# Side-chain swaps in a minibinder against a bacterial EndoU nuclease domain

The target was the bacterial EndoU nuclease domain-containing protein from *Cellulosilyticum lentocellum*.

Target sequence: MPHSPYEFLDDTVEHIFNGKVEKIGAPNQYVTGWHYQAEFNPQGNKITKLVEGPDEYGTIIAEVEIQGIPKKQPSTFFSSQYTTEEVVDMIMQAHMNKARVPGTRNCFRGVADNGMCIEMFLAGDGTNIADVITAYPIHTSTLK

Starting binder: MSENERFKEEVERRFFAVIEENPGDSSLTARAAYEALLEMEREGLTEEQREIAREALDEVAKLF

This is the structural model for those sequences.
Amino acid sequence: MPHSPYEFLDDTVEHIFNGKVEKIGAPNQYVTGWHYQAEFNPQGNKITKLVEGPDEYGTIIAEVEIQGIPKKQPSTFFSSQYTTEEVVDMIMQAHMNKARVPGTRNCFRGVADNGMCIEMFLAGDGTNIADVITAYPIHTSTLK
Amino acid sequence: MSENERFKEEVERRFFAVIEENPGDSSLTARAAYEALLEMEREGLTEEQREIAREALDEVAKLF
């Protein structure tokens, strides 16, 4: 089965499922992304500290290293109980009913068919799946 | 360096500063970055500058 849906950019899929080293406009280099709990990660990514344990969807929040480099912000993870295809489908479902987070230009939240809240950042006007820059679940503890 | 390139560097620097000040919460960071954009727009932006600033917001979203 393909790991990249034909509507998502390959770069976005890599960002969400594996994480990336990013060089964004500044001399600094960041590790970013990685929002899927794979049982095996060939990049040597690891969770270094659990911040929030699994909610009803299996979502956790954790401090991480990506390619051996500490990520500056914790990652919120889709559980390995979902296949990568299921995660892609959930993001597409949330995108169909998304609403802008008040006070932001490009941050949106939607709900997958199973009730999981998914936050996403969208390029441009955000109407296409190809506009998704990143997406991750929202842990139920932070929905208040 | 052109005026637009100078503007782009300054906008990116400003948005990165917002991110460094808000390391734990992407929606709060996104809100702060948008407030900075709105402040720049109140000071007057050309159409080209507005597009540059919007693209910079999309670029920094890649940090999440």

All structures and binding outcomes were predicted by computer, not measured.

## Binder helices 2 and 3 against target F121 and R105

The swaps A30M/L57I/K62L were predicted to destabilize the complex severely, so the starting binder remained the template, the best design so far. Binder A30 had rested against target T104 and F121, L57 against target R105, and K62 against target I133. The mutant could not be placed reliably, leaving the cause unresolved.

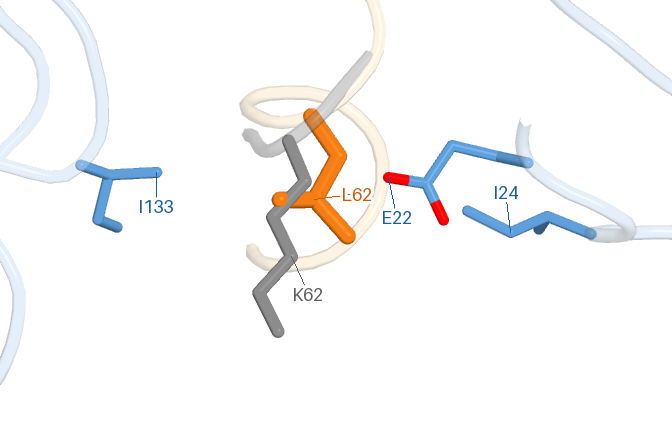
Binder K62L near target E22, I24 and I133, with the old side chain gray, the new one orange and target residues blue. Each close-up shows one of several predicted models, with close polar atoms joined by dashes; the discussion ignores those that don't recur across predictions.

Mutant D25I/S26D/T29I was modelled as a much poorer binder. In helix 2, binder S26 had hydrogen-bonded to target E119 and Y136. An aspartate there may have repelled E119, but no dependable binding geometry emerged to support this.

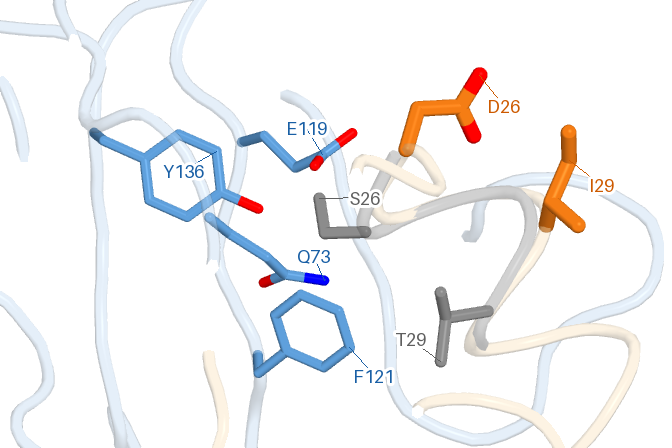
Binder S26D/T29I, overlaid on the template's pose, near target Q73, E119, F121 and Y136.

S26P/T29I/L57E greatly strengthened predicted binding and became the template. Binder P26 gave up the serine's hydrogen bonds and lay against target F121 and Y136, aromatic rings that plausibly suit proline. In helix 3, E57 formed a salt bridge with target R105, and neighboring D58 gained a hydrogen bond to target N106. Binder I29, like the threonine, only grazed target Q73. No swap could be credited alone.

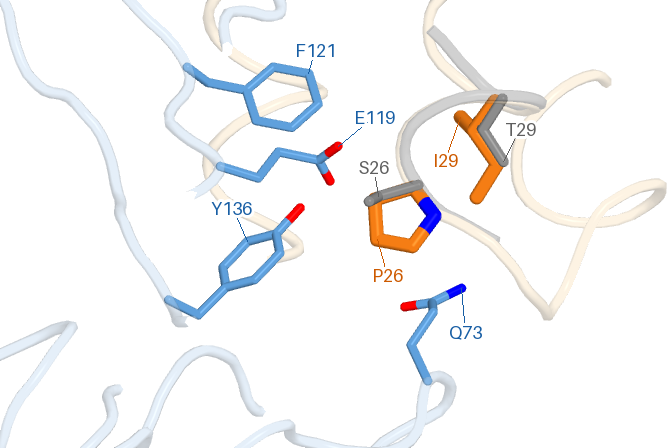
Binder S26P/T29I near target Q73, E119, F121 and Y136.

## Binder helices 1 and 3 around target I24 and Y30

F16Y/D58S/L63M strongly destabilized the modelled complex. Binder Y16 added a hydrogen bond to the backbone of target I24, and M63 kept the leucine's contacts with target I24 and Y30. Binder S58, however, lost the aspartate's salt bridge to target R105 and hydrogen bond to N106, a possible source of the decline.

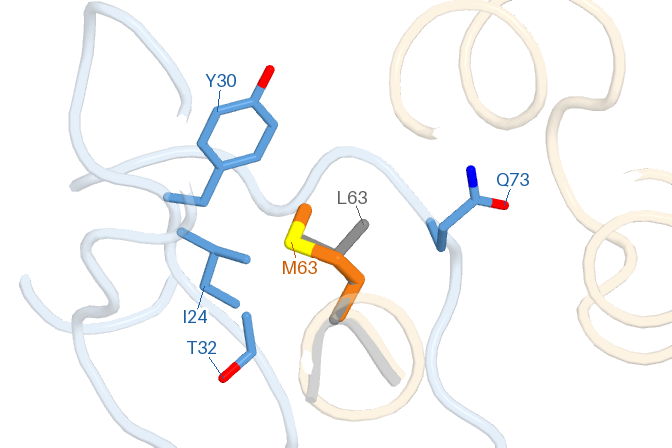
Binder L63M near target I24, Y30, T32 and Q73.

Mutant E20L/I29V/E59F was predicted to be a poorer binder. Binder L20 lost the glutamate's hydrogen bond to target Y30 and salt bridge to K72, while V29 no longer reached target Q73. Binder F59 settled against target I24, but this added nonpolar contact did not rescue the combination.

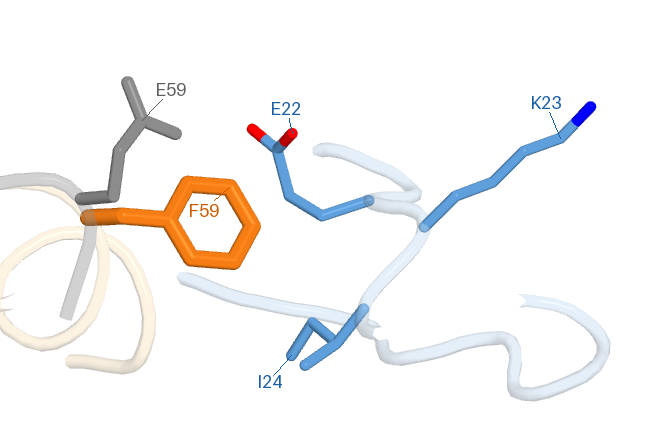
Binder E59F near target E22, K23 and I24.

F16Y/A30Q greatly weakened computed binding. Binder Y16 traded contact with target Y30 for hydrogen bonds to the backbone of target I24 and G25, and Q30 kept target F121 but lost T104. Both tyrosine mutants had fared badly, suggesting that extra hydrogen bonds offered little here, although neither isolated the swap.

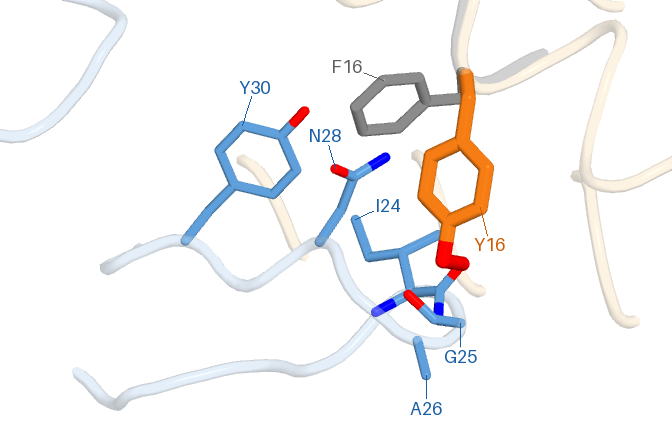
Binder F16Y near target I24, G25, N28 and Y30.

## The binder's C-terminus and the surrounding interface

R54L/K62M/F64V was predicted to destabilize the complex. The backbone of the binder's terminal F64 had hydrogen-bonded to target H15, G33, H35 and K71, whereas V64 kept only the G33 bond and its contact with target F121. Binder M62 lost contact with target E22, while L54 preserved the contacts with target R105.

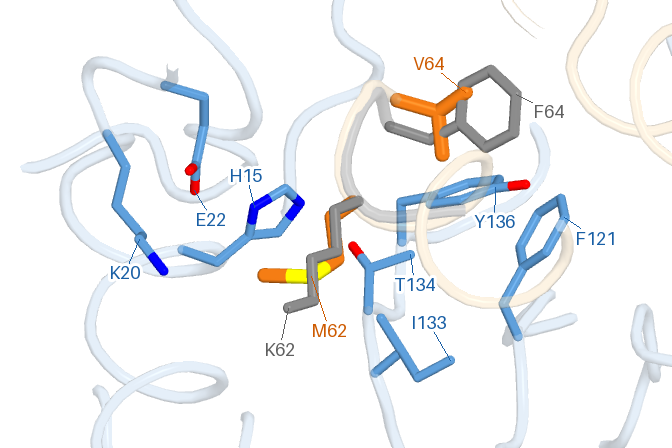
Binder K62M/F64V near target H15, E22, F121, I133 and Y136.

Mutant E20Q was modelled as roughly equivalent to the template and was not carried forward. Glutamine lost both the hydrogen bond to target Y30 and the salt bridge to target K72, implying that these helix 1 interactions contributed little overall.

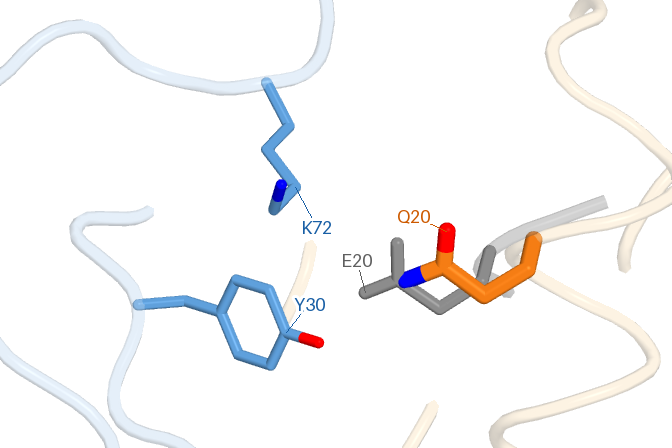
Binder E20Q near target Y30 and K72.

P26D/A61V/F64V sharply weakened predicted binding. Binder D26 only skimmed target F121 and Y136, where proline had fitted closely, consistent with a charged group being ill suited to this aromatic patch. Binder V61 kept the alanine's contacts, while V64 lost backbone hydrogen bonds to target H35 and K71.

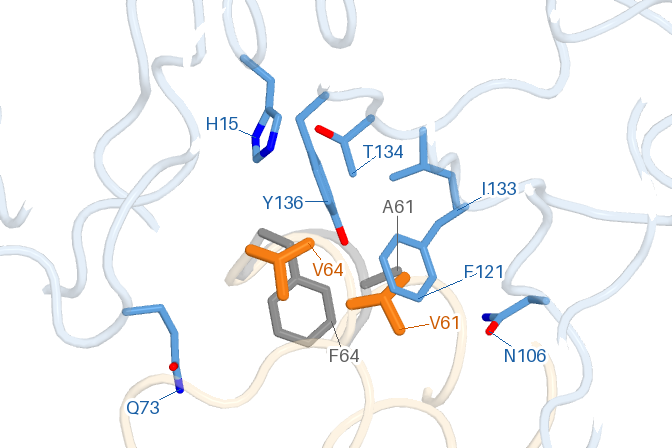
Binder A61V/F64V near target H15, F121, I133 and Y136.

F16W/P26Y destabilized the computed complex. Binder W16 still met target Y30. Binder Y26 retained target F121 and Y136, reached Q73, and hydrogen-bonded to K71 and the P74 backbone. These richer contacts did not explain the decline.

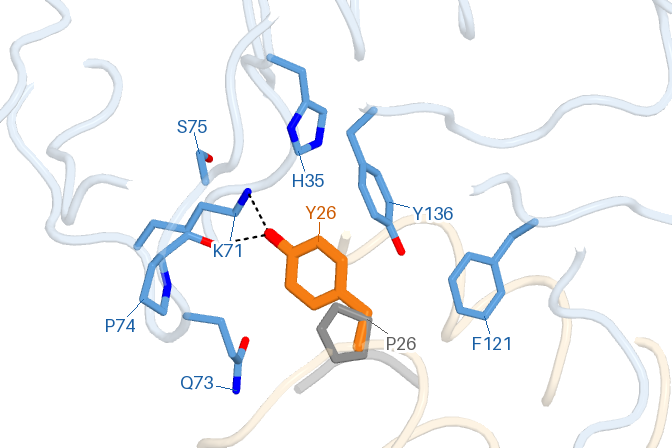
Binder P26Y near target K71, Q73, P74, F121 and Y136.

Mutant E20Y/Y34N/F64L was a compromised binder in the prediction. Binder Y20 replaced the salt bridge to target K72 with simple packing, and N34 added a hydrogen bond to the backbone of target G103. Binder L64 lost backbone bonds to target H15 and G33, perhaps because leucine seated the terminus differently.

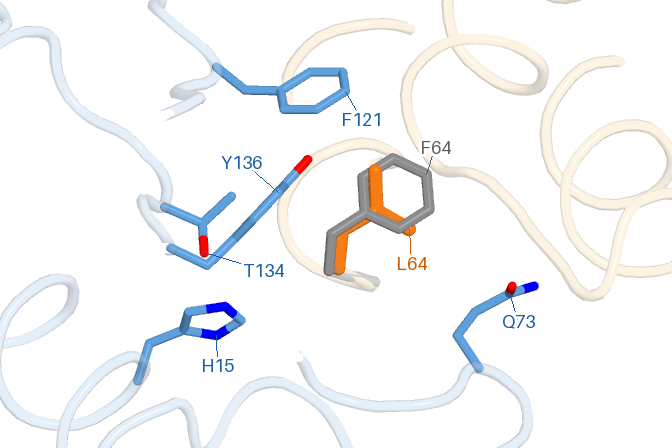
Binder F64L near target H15, Q73, F121 and Y136.

Y34W/E57D weakened modelled binding. Binder W34 stayed against target T104 and R105, and D57 kept the salt bridge to R105, but binder D58 lost its hydrogen bond to target N106. The shorter acid or the larger ring may have shifted the local fit.

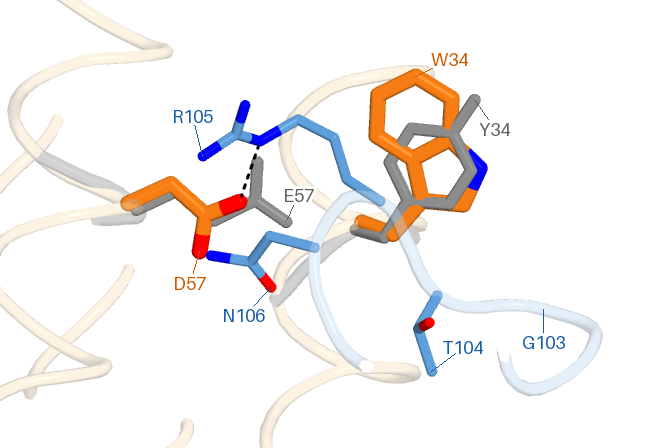
Binder Y34W/E57D near target G103, T104, R105 and N106.

L63A/F64W was predicted to destabilize the complex greatly. Binder W64 extended to target Q73 and Y136 but lost the backbone bond to H15. Binder A63 no longer reached target I24 and Y30, so the larger terminal ring may have been poor compensation for the leucine's hydrophobic contacts.

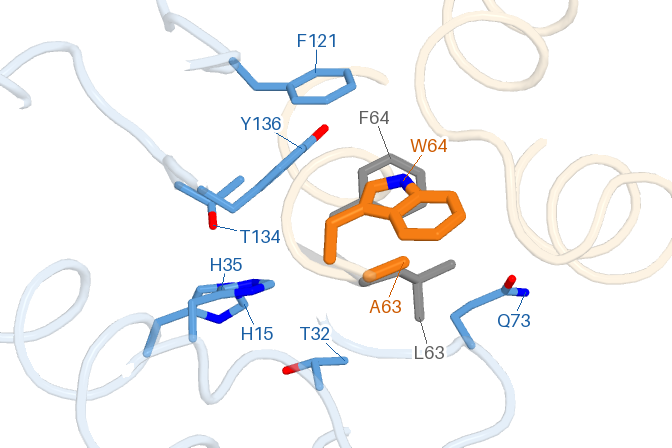
Binder L63A/F64W near target H15, T32, Q73, F121 and Y136.

Mutant R54Y/A61P/F64L was computed to be a weaker binder. Binder Y54 lost the backbone bond to target R105, and L64 those to target H15 and G33. Binder P61 still met target F121 and I133, but proline may have distorted helix 3, since binder D58 lost its contacts with target N106, A123 and I133.

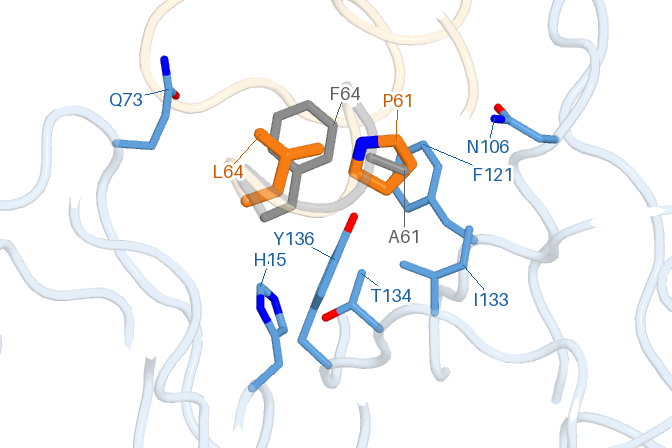
Binder A61P/F64L near target H15, N106, F121 and I133.

## The interface flanks at target I24 and R105

F16L strengthened predicted binding and was carried into the template. In the preceding template, binder F16 had rested only on target Y30, whereas leucine engaged both I24 and Y30. The smaller, branched side chain probably fitted this hydrophobic surface better. Elsewhere, binder S27 gained a hydrogen bond to target R109, and binder E59 came close to the like-charged target E22.

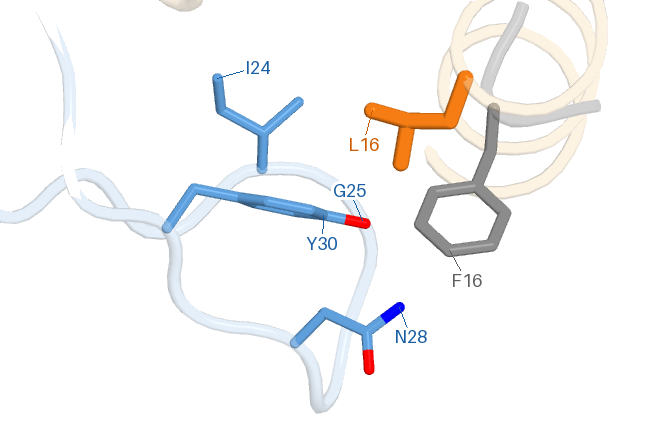
Binder F16L near target I24, G25, N28 and Y30.

A33L/R54E stabilized the modelled complex, and this mutant became the template. The contacts did not explain the gain: binder E54 met target R105 as arginine had, and position 33 had no persistent target contact before or after. Glutamate may have relieved repulsion near R105, or leucine may have improved the binder's internal packing.

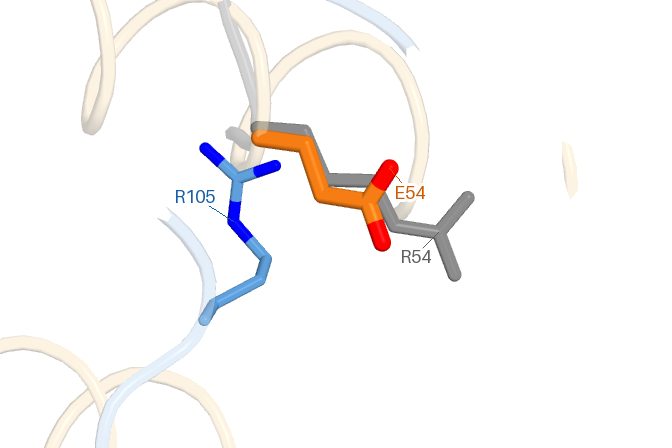
Binder R54E beside target R105.

Mutant S27H/Y34A was predicted to bind about as well as the template and was not retained. Binder H27 preserved the hydrogen bond to target R109, while A34 kept target T104 but lost R105. The tyrosine ring therefore seemed dispensable, unless histidine offset its loss.

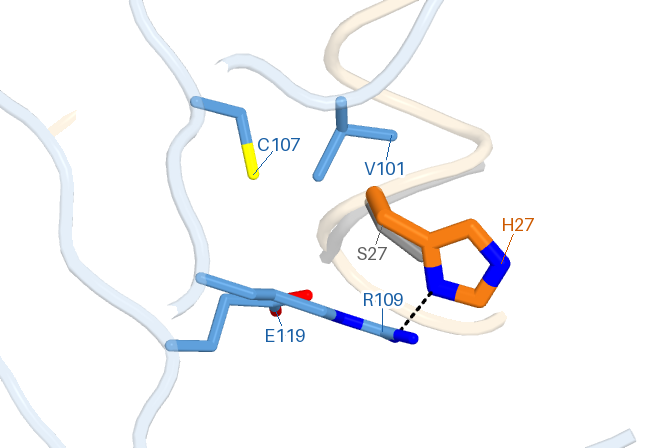
Binder S27H near target V101, C107, R109 and E119.

## Binder helix 2 along target Q73 and R105

I29Y/F64L greatly weakened computed binding. Binder Y29 pressed against target Q73 and hydrogen-bonded to it, where isoleucine had only brushed it. Binder L64 lost Q73, kept target F121 and added a backbone bond to target K71. Crowding at position 29 or loss of the terminal ring could have been responsible.

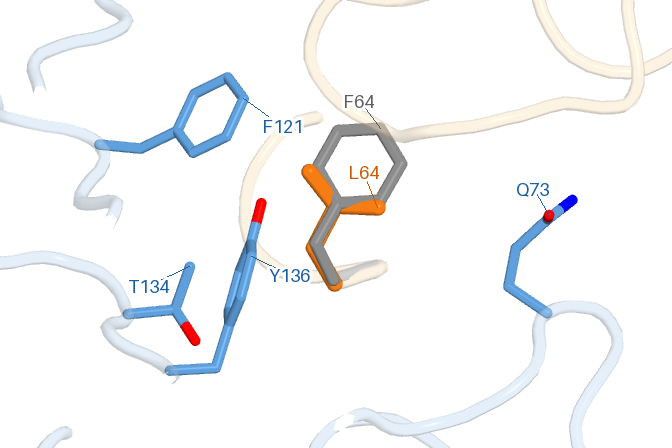
Binder F64L near target Q73, F121, T134 and Y136.

Y34W/L37Q/V60I destabilized the predicted complex. Binder W34 kept target T104 and R105, while Q37 and I60 remained marginal contacts of target R105 and I24, respectively. The effect may have been indirect, as binder E12 lost a hydrogen bond to the backbone of target G25 and binder E59 withdrew from target I24 and E22.

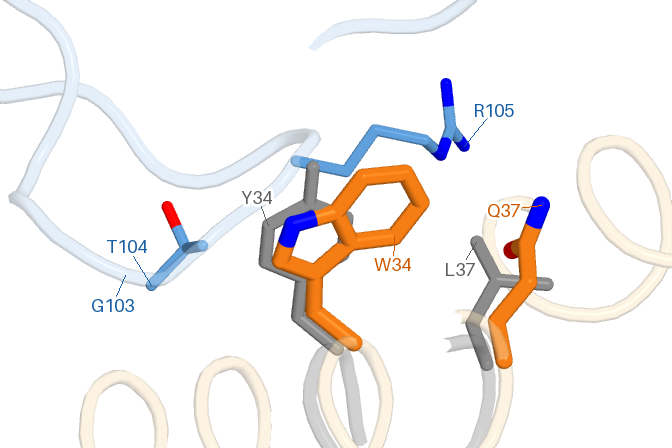
Binder Y34W/L37Q near target G103, T104 and R105.

## The whole interface

The best design carried F16L/S26P/T29I/A33L/R54E/L57E. It was predicted to bind far better than the starting binder, with a confidently modelled interface.

Final binder: MSENERFKEEVERRFLAVIEENPGDPSLIARALYEALLEMEREGLTEEQREIAEEAEDEVAKLF

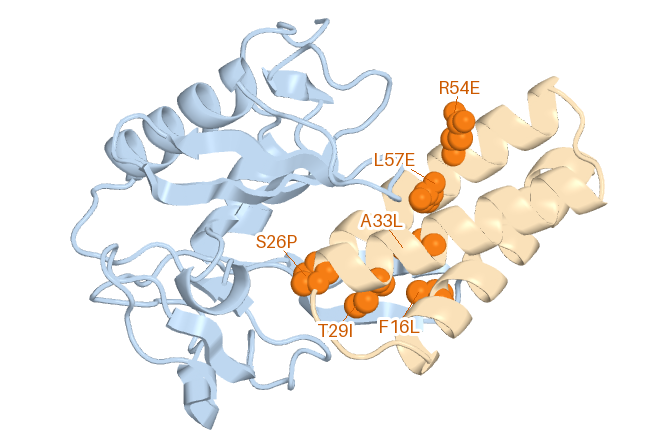
The final complex, with the target pale blue, the binder pale orange and side chains that differ from the start as orange spheres.

The predictions favored compact nonpolar binder residues around target F121: proline at 26, which also met target Y136, and alanine at 30 and 61. They favored leucine at binder positions 16 and 63 against target I24 and Y30. Around target R105 and N106 they favored an acidic face on helix 3, made of E54, E57 and D58. At the C-terminus they favored F64, which lay against target Q73 and F121 with its backbone bonded to H35; every mutant that replaced it fared worse.

The predictions argued against aspartate at binder position 26, tyrosine or tryptophan at 16, tryptophan at 34, and shortening D58 or L63. Only F16L and the neutral E20Q were tested alone, so the other preferences were inferred from combined swaps. Overall, close nonpolar fit and complementary charge near target R105 appeared to matter more to predicted binding than added bulk or extra hydrogen bonds.